# Reading the interface of a minibinder against a bacterial transcriptional regulator

The target is a transcriptional regulator from Pseudomonadota, possibly a single domain of the full protein.

Target sequence: MDLKTYLSEHSITQAAFAERLHVTQGAVSAWVGGRVPPIRVLQIEQATGGAVMRHELRPDLYPVESPAVAVA

The starting design is an 82-residue minibinder: SKSKEEKLKAILEIIERDFRDEVAKIKAAMRAAAAAAGKGGGPPPAKKELATLIKELKQIQKDYPETVKDVLSTNEKALDAQ

Computed backbone of the complex, before any changes:
């Protein structure tokens, strides 16, 4: 699922998510409304327990083929 | 292999540009937070925001090499599987 949907479905505020990742709320706001920096992609995936995947955050940088190929 | 190299180079250029843009945004936010914290007893959130931004900058500089490696490795494996 995308990050905006994740936060809405789990009733997590942008401020609460920012505290979880040790970033500013402004950073989370920018991610929801725009483009996630590459350096944040794995951190966000981990913070959501894999509900928001790296290829969903940055499909231009991560192939849809899935992170499972990268683990092998 | 020319097509593979061109694709990996393009991905690297995107990562490098996005990294520079993020650093620039963080540095601009740090300057704004520092100005707010220093002027007329700026609100406590401005000092907390500055400390968070310093941590962010240090963390992204630390994480950048691994991010590049992960993205390029993932794309190289996907291209090799074609």
């Amino acid at each position: 699922m995308d990050l905006k949907t994740y936060l809405s479905e789990h009733s997590i505020t942008q401020a609460a998510f920012a505290e979880r990742l040790h970033v500013t709320q402004g950073a989370v706001s920018a991610w929801v409304g725009g483009r996630v920096p590459p350096i944040r992609v794995l951190q966000i995936e981990q913070a959501t327990g894999g509900a928001v995947m790296r290829h969903e955050l940055r499909p231009d940088l991560y192939p849809v083929e899935s992170p499972a190929v990268a683990v092998a | 292999s020319k097509s593979k190299e061109e694709k990996l180079k393009a991905i690297l250029e995107i990562i490098e540009r996005d990294f520079r843009d993020e650093v620039a945004k963080i540095k601009a936010a740090m300057r704004a937070a520092a100005a707010a914290a220093g002027k007329g007893g700026g609100p406590p959130p401005a000092k907390k925001e500055l400390a968070t931004l310093i941590k962010e900058l240090k963390q992204i500089q630390k994480d950048y090499p691994e991010t590049v490696k992960d993205v390029l490795s993932t794309n190289e494996k996907a291209l090799d599987a074609q």

The site includes the target's loop from His22 to Thr24, a stretch from Arg35 to Arg40 that leads into a helix, and the loop from Arg58 to Pro63. Two binder helices face it. All structures and outcomes here come from a structural model and are plausible but untested predictions. Each mutant is made from, and compared with, the best design so far, called the incumbent.

## Around the target's His22, Pro37 and Pro63

Binder Lys55, in helix 2, makes no lasting contact with the target. How does the K55R mutant bind compared with the incumbent? It is predicted to bind about as well, so Lys55 stays. The arginine only grazes target His22, and exchanging one positive side chain for another seems to matter little here.

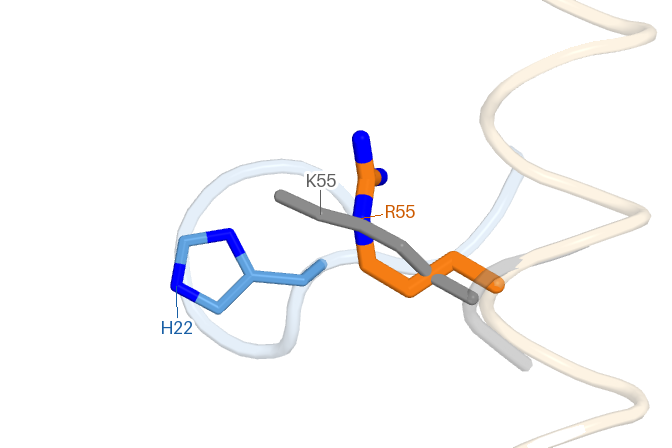
K55R beside target His22, with the old side chain in gray, the new one in orange and the target in blue. Only one of the repeated predictions is pictured each time, with dashes for its possible hydrogen bonds; the discussion ignores those that don't recur across predictions.

Binder Glu22, in helix 1, rests against target Pro37. Does E22G improve recognition? No, predicted recognition worsens. Glycine loses that contact, and binder Thr52 and Leu53 lose their hold on the target's Val23–Thr24 loop. Removing the side chain, and perhaps loosening the helix, may shift the whole binder.

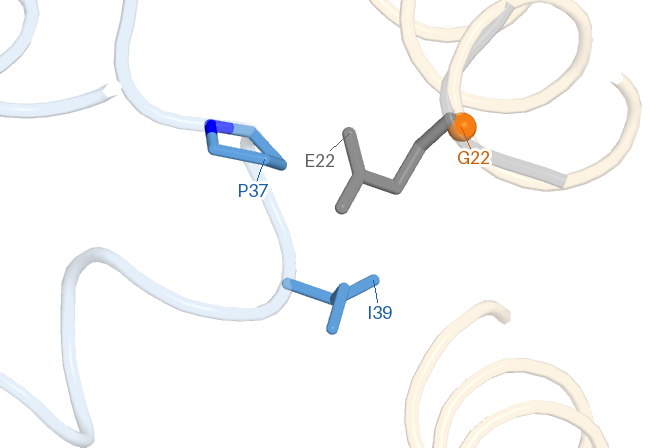
E22G with target Pro37 and Ile39.

Binder Ala78, late in helix 2, touches target Pro63. Can I order A78K without worrying about losing binding? No, predicted binding drops sharply. The model cannot place this mutant reliably, so its contacts are unknown. A long, charged side chain may not fit where a methyl group meets the proline ring.

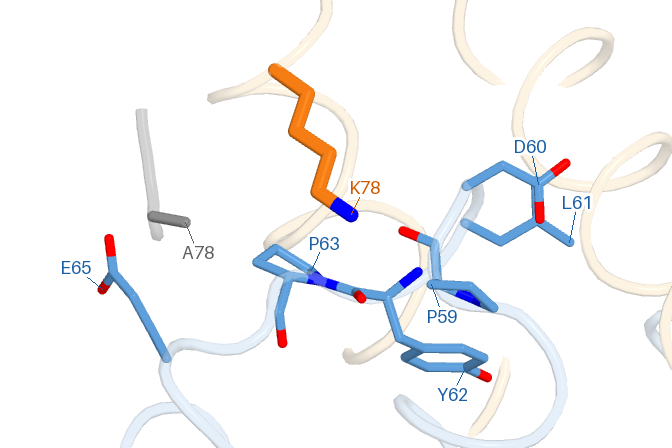
A78K laid onto the earlier pose, with the target's Pro59 to Pro63 and Glu65.

## Near the target's Ile39, and helix 1

Binder Ile60, in helix 2, lies against target Ile39. How does the I60E mutant compare? It is predicted to bind far more tightly and becomes the incumbent. Glu60 still touches Ile39. Elsewhere, binder Glu56 gains a hydrogen bond to target Thr24, Gln59 meets target Arg40, and Asp63 meets target Ile39. A negative charge probably suits the neighborhood of Arg40, although Glu60 shows no salt bridge to it.

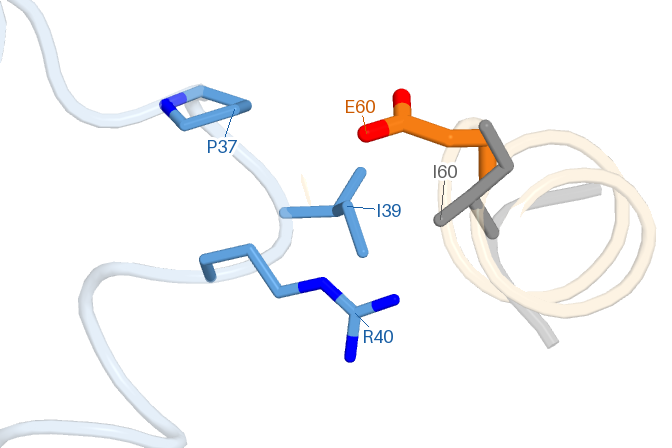
I60E with target Pro37, Ile39 and Arg40.

Binder Phe19, in helix 1, has no persistent target contact. Does F19H improve recognition? Yes, predicted recognition improves, and His19 is carried forward alongside Glu60. The histidine makes no lasting contact either, and binder Gln59 loses its contact with target Arg40. The contacts do not explain this gain.

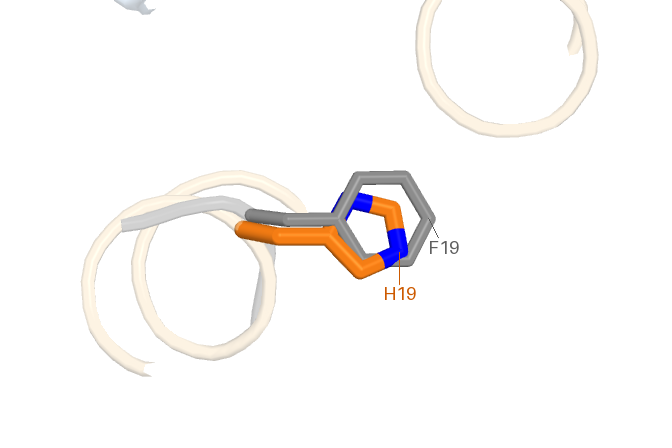
F19H, with no target residue near enough to be drawn.

## The target's His22–Thr24 loop

In this incumbent, binder Lys55 just brushes target His22. Can I order K55R on this background without risking binding? Yes, predicted binding holds steady, and the incumbent is unchanged. Arginine sits more fully against His22, while binder Arg17 comes close to the like-charged target Arg35. The two effects may cancel, or both may be minor.

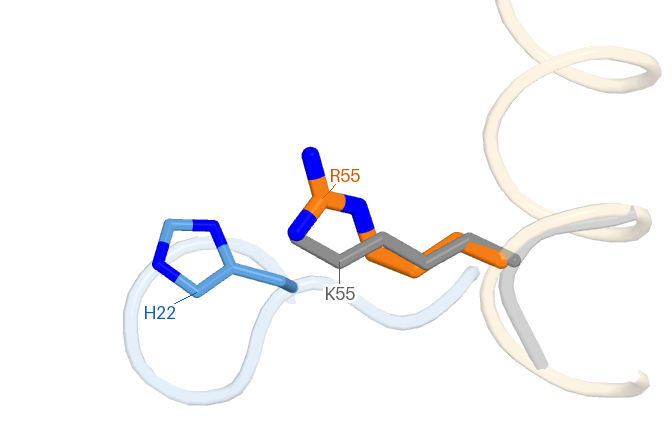
K55R with target His22.

Binder Thr52, in helix 2, nestles against target Val23 and Thr24. How does the T52I mutant bind? It is predicted to bind far more weakly, and no dependable pose emerges. Isoleucine keeps threonine's branching but adds bulk and lacks the hydroxyl, and either difference could upset a close fit to this loop.

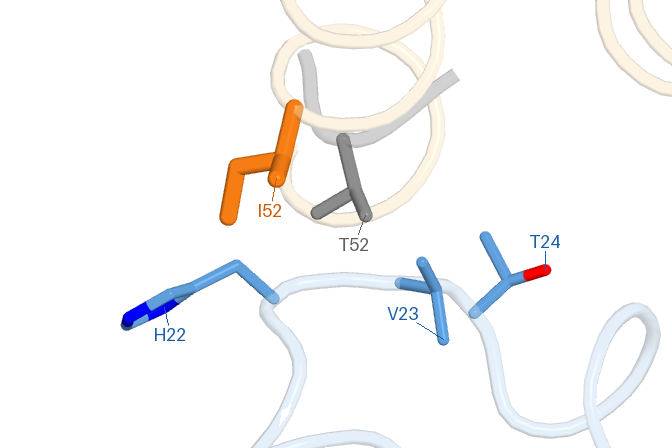
T52I laid onto the earlier pose, with target His22, Val23 and Thr24.

## Helix 2 along the target's Ile39 and Pro63

Binder Asp63 touches target Ile39. Does D63E improve recognition? No, predicted recognition is essentially unaffected, so Asp63 stays. Glutamate keeps the contact and hydrogen-bonds to target Gln43, while binder Gln59 bonds to target Arg40. Such bonds may add little if they merely replace bonds to water.

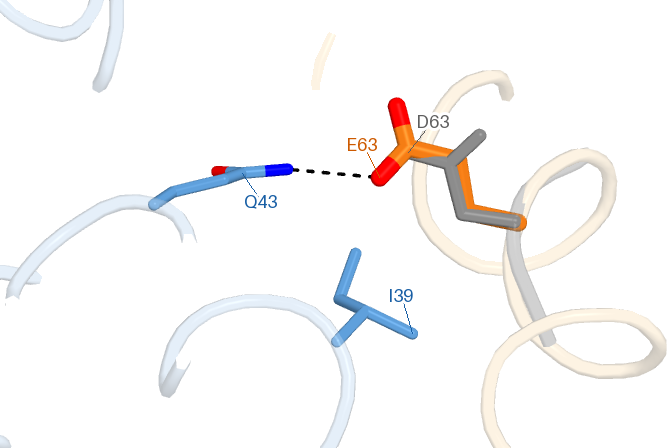
D63E with target Ile39 and Gln43.

Binder Thr74 sits against target Pro63. Is T74V safe to order? Yes, binding is expected to hold, though the mutant does not displace the incumbent. Valine leans on target Tyr62 instead. It has nearly threonine's shape, which suggests that the hydroxyl is dispensable.

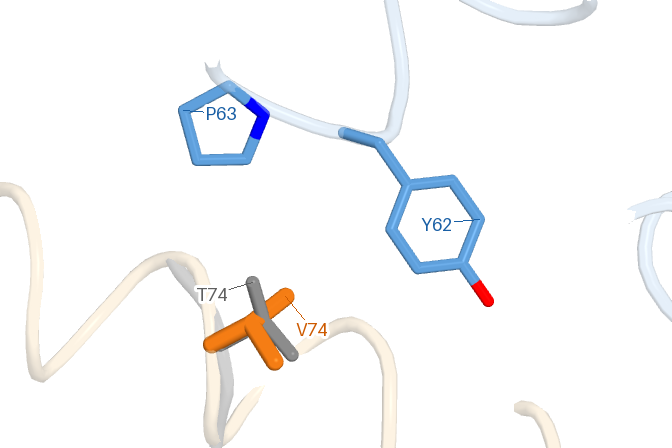
T74V with target Tyr62 and Pro63.

## The target's Thr24 and Arg35–Arg40 stretch

Binder Glu22 still contacts target Pro37. How does the E22Y mutant compare with the incumbent? It is predicted to bind far more weakly. Tyrosine also touches Pro37, but the salt bridge from binder Lys48 to target Glu19 disappears. Touching the proline is apparently not enough: glycine and tyrosine both remove a negative charge near target Arg40, and the ring may also nudge the binder out of position.

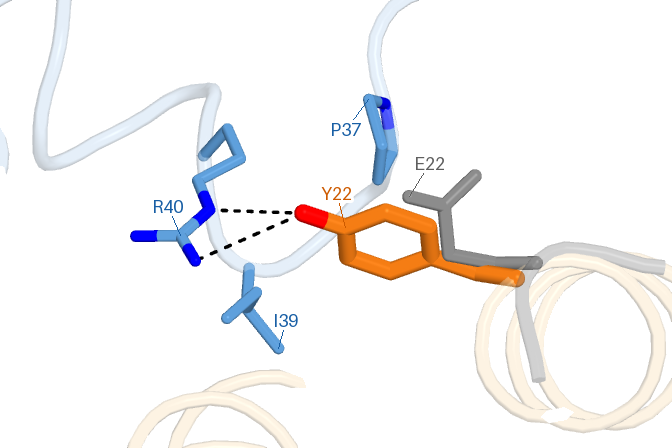
E22Y with target Pro37, Ile39 and Arg40.

Binder Glu56, in helix 2, touches target Val23 and hydrogen-bonds to target Thr24, including its backbone. Does E56M improve recognition? No, predicted recognition is much worse. Methionine keeps no lasting contact with the target. It is similar in length but has no carboxylate to accept those bonds, which probably anchor the helix to the loop.

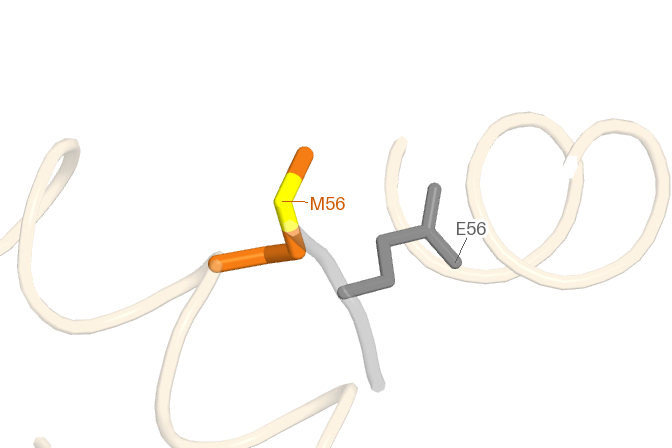
E56M with the old binder laid onto the new pose and no target residue near enough to be drawn.

Binder Glu60 lies against target Ile39. Can I order E60K without losing binding? No, a steep drop is predicted. Lysine still touches Ile39, but binder Glu56 loses its hydrogen bonds to target Thr24, and binder Lys48 its salt bridge to target Glu19. Since isoleucine, glutamate and lysine all reach Ile39, charge is the likelier difference, with target Arg40 favoring an acid and repelling a base.

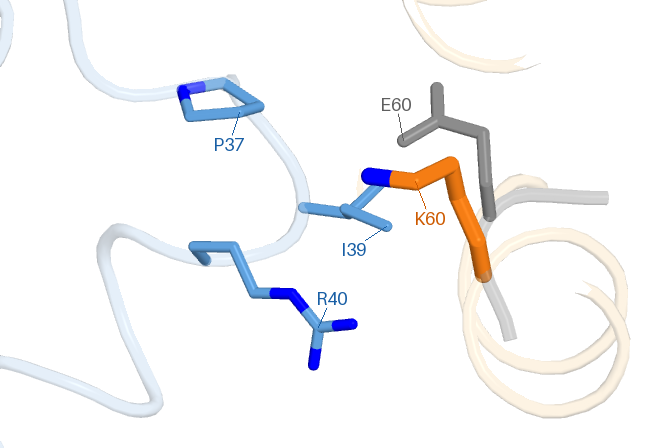
E60K with target Pro37, Ile39 and Arg40.

## The target's Arg58–Pro63 loop and nearby helix

Binder Asp18, in helix 1, touches target Pro38 and forms a salt bridge with target Arg58. How does the D18E mutant bind? It is predicted to bind more weakly. Glutamate keeps those contacts and also touches and pairs with target Arg35, but it approaches target Asp60. Repulsion from that acid may outweigh the added salt bridge.

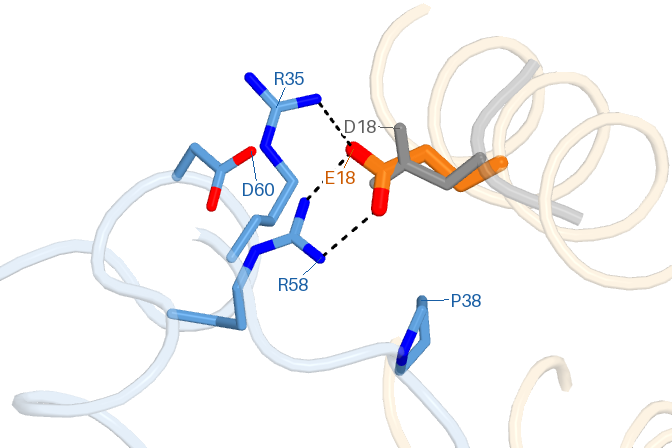
D18E with target Arg35, Pro38, Arg58 and Asp60.

Binder Thr74 remains against target Pro63. Does T74L improve recognition? No, predicted recognition falls sharply, and the model settles on no trustworthy arrangement. Valine was tolerated, so leucine's extra size or different branching is a likelier problem than its hydrophobicity.

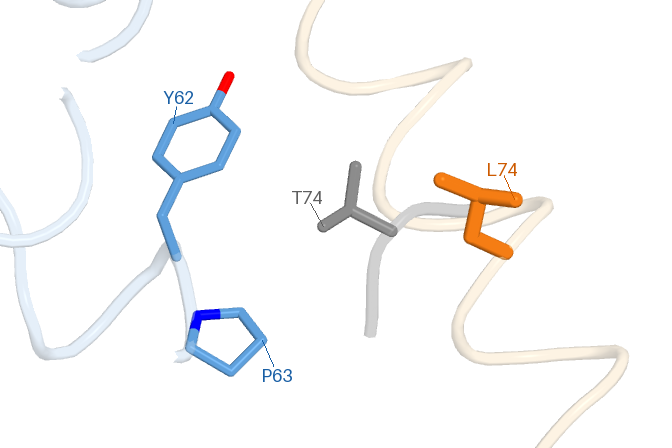
T74L laid onto the earlier pose, with target Tyr62 and Pro63.

Can I safely order T74D, which replaces the same threonine beside target Pro63? No, predicted binding drops a long way, again without a reliable pose. Aspartate is small, but burying its charge against target Tyr62 and Pro63 would probably be costly. Both residues that work here are compact, neutral and branched at the beta carbon.

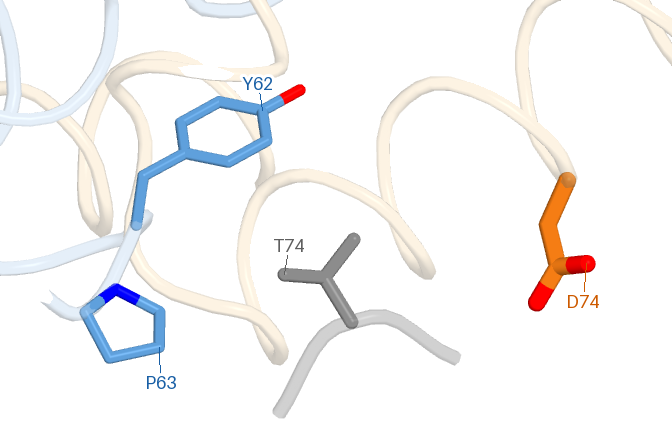
T74D laid onto the earlier pose, with target Tyr62 and Pro63.

Binder Asp63 contacts target Ile39. How does the D63I mutant compare? It is predicted to bind much as the incumbent does, and is not carried forward. Isoleucine keeps the contact. With aspartate, glutamate and isoleucine all faring alike, this position seems permissive.

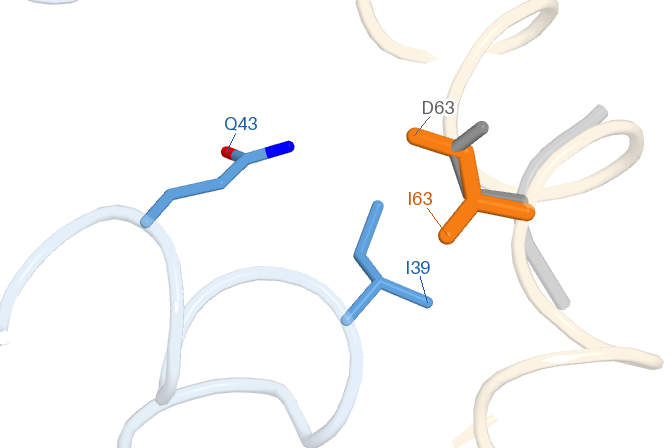
D63I with target Ile39 and Gln43.

## What the target wants

The best design overall is the F19H/I60E mutant: SKSKEEKLKAILEIIERDHRDEVAKIKAAMRAAAAAAGKGGGPPPAKKELATLIKELKQEQKDYPETVKDVLSTNEKALDAQ

It is predicted to bind far better than the starting design, with a confidently modelled interface.

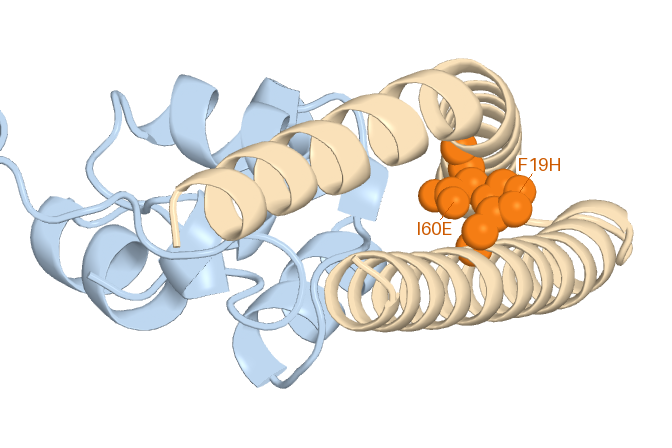
The final complex, with the target in pale blue, the binder in pale orange and the F19H/I60E side chains as orange spheres.

The predictions favor acids at several binder positions: Glu56 bonding to target Thr24, Glu60 against target Ile39 and near Arg40, Glu22 against target Pro37, and the shorter Asp18 pairing with target Arg58. They favor compact, neutral side chains where helix 2 meets the target's loops: threonine at 52, threonine or valine at 74, and alanine at 78. Histidine is preferred to phenylalanine at binder position 19 for no evident reason, while positions 55 and 63 accept the alternatives tried.

Other modelled contacts were never tested by mutation. Binder Ile14, Ile15 and Val71 cover target Leu61, Leu53 meets target Thr24, and Thr67 meets target Pro38 and Ile39. Binder Lys48 pairs with target Glu19, Asp70 bonds to target Tyr62, and Asn75 bonds to the backbone of target Leu61.

In the binder, the predictions argue against added bulk at 52, 74 or 78, a charge at 74, a positive charge at 60, a longer acid at 18, and giving up the glutamate at 22 or 56.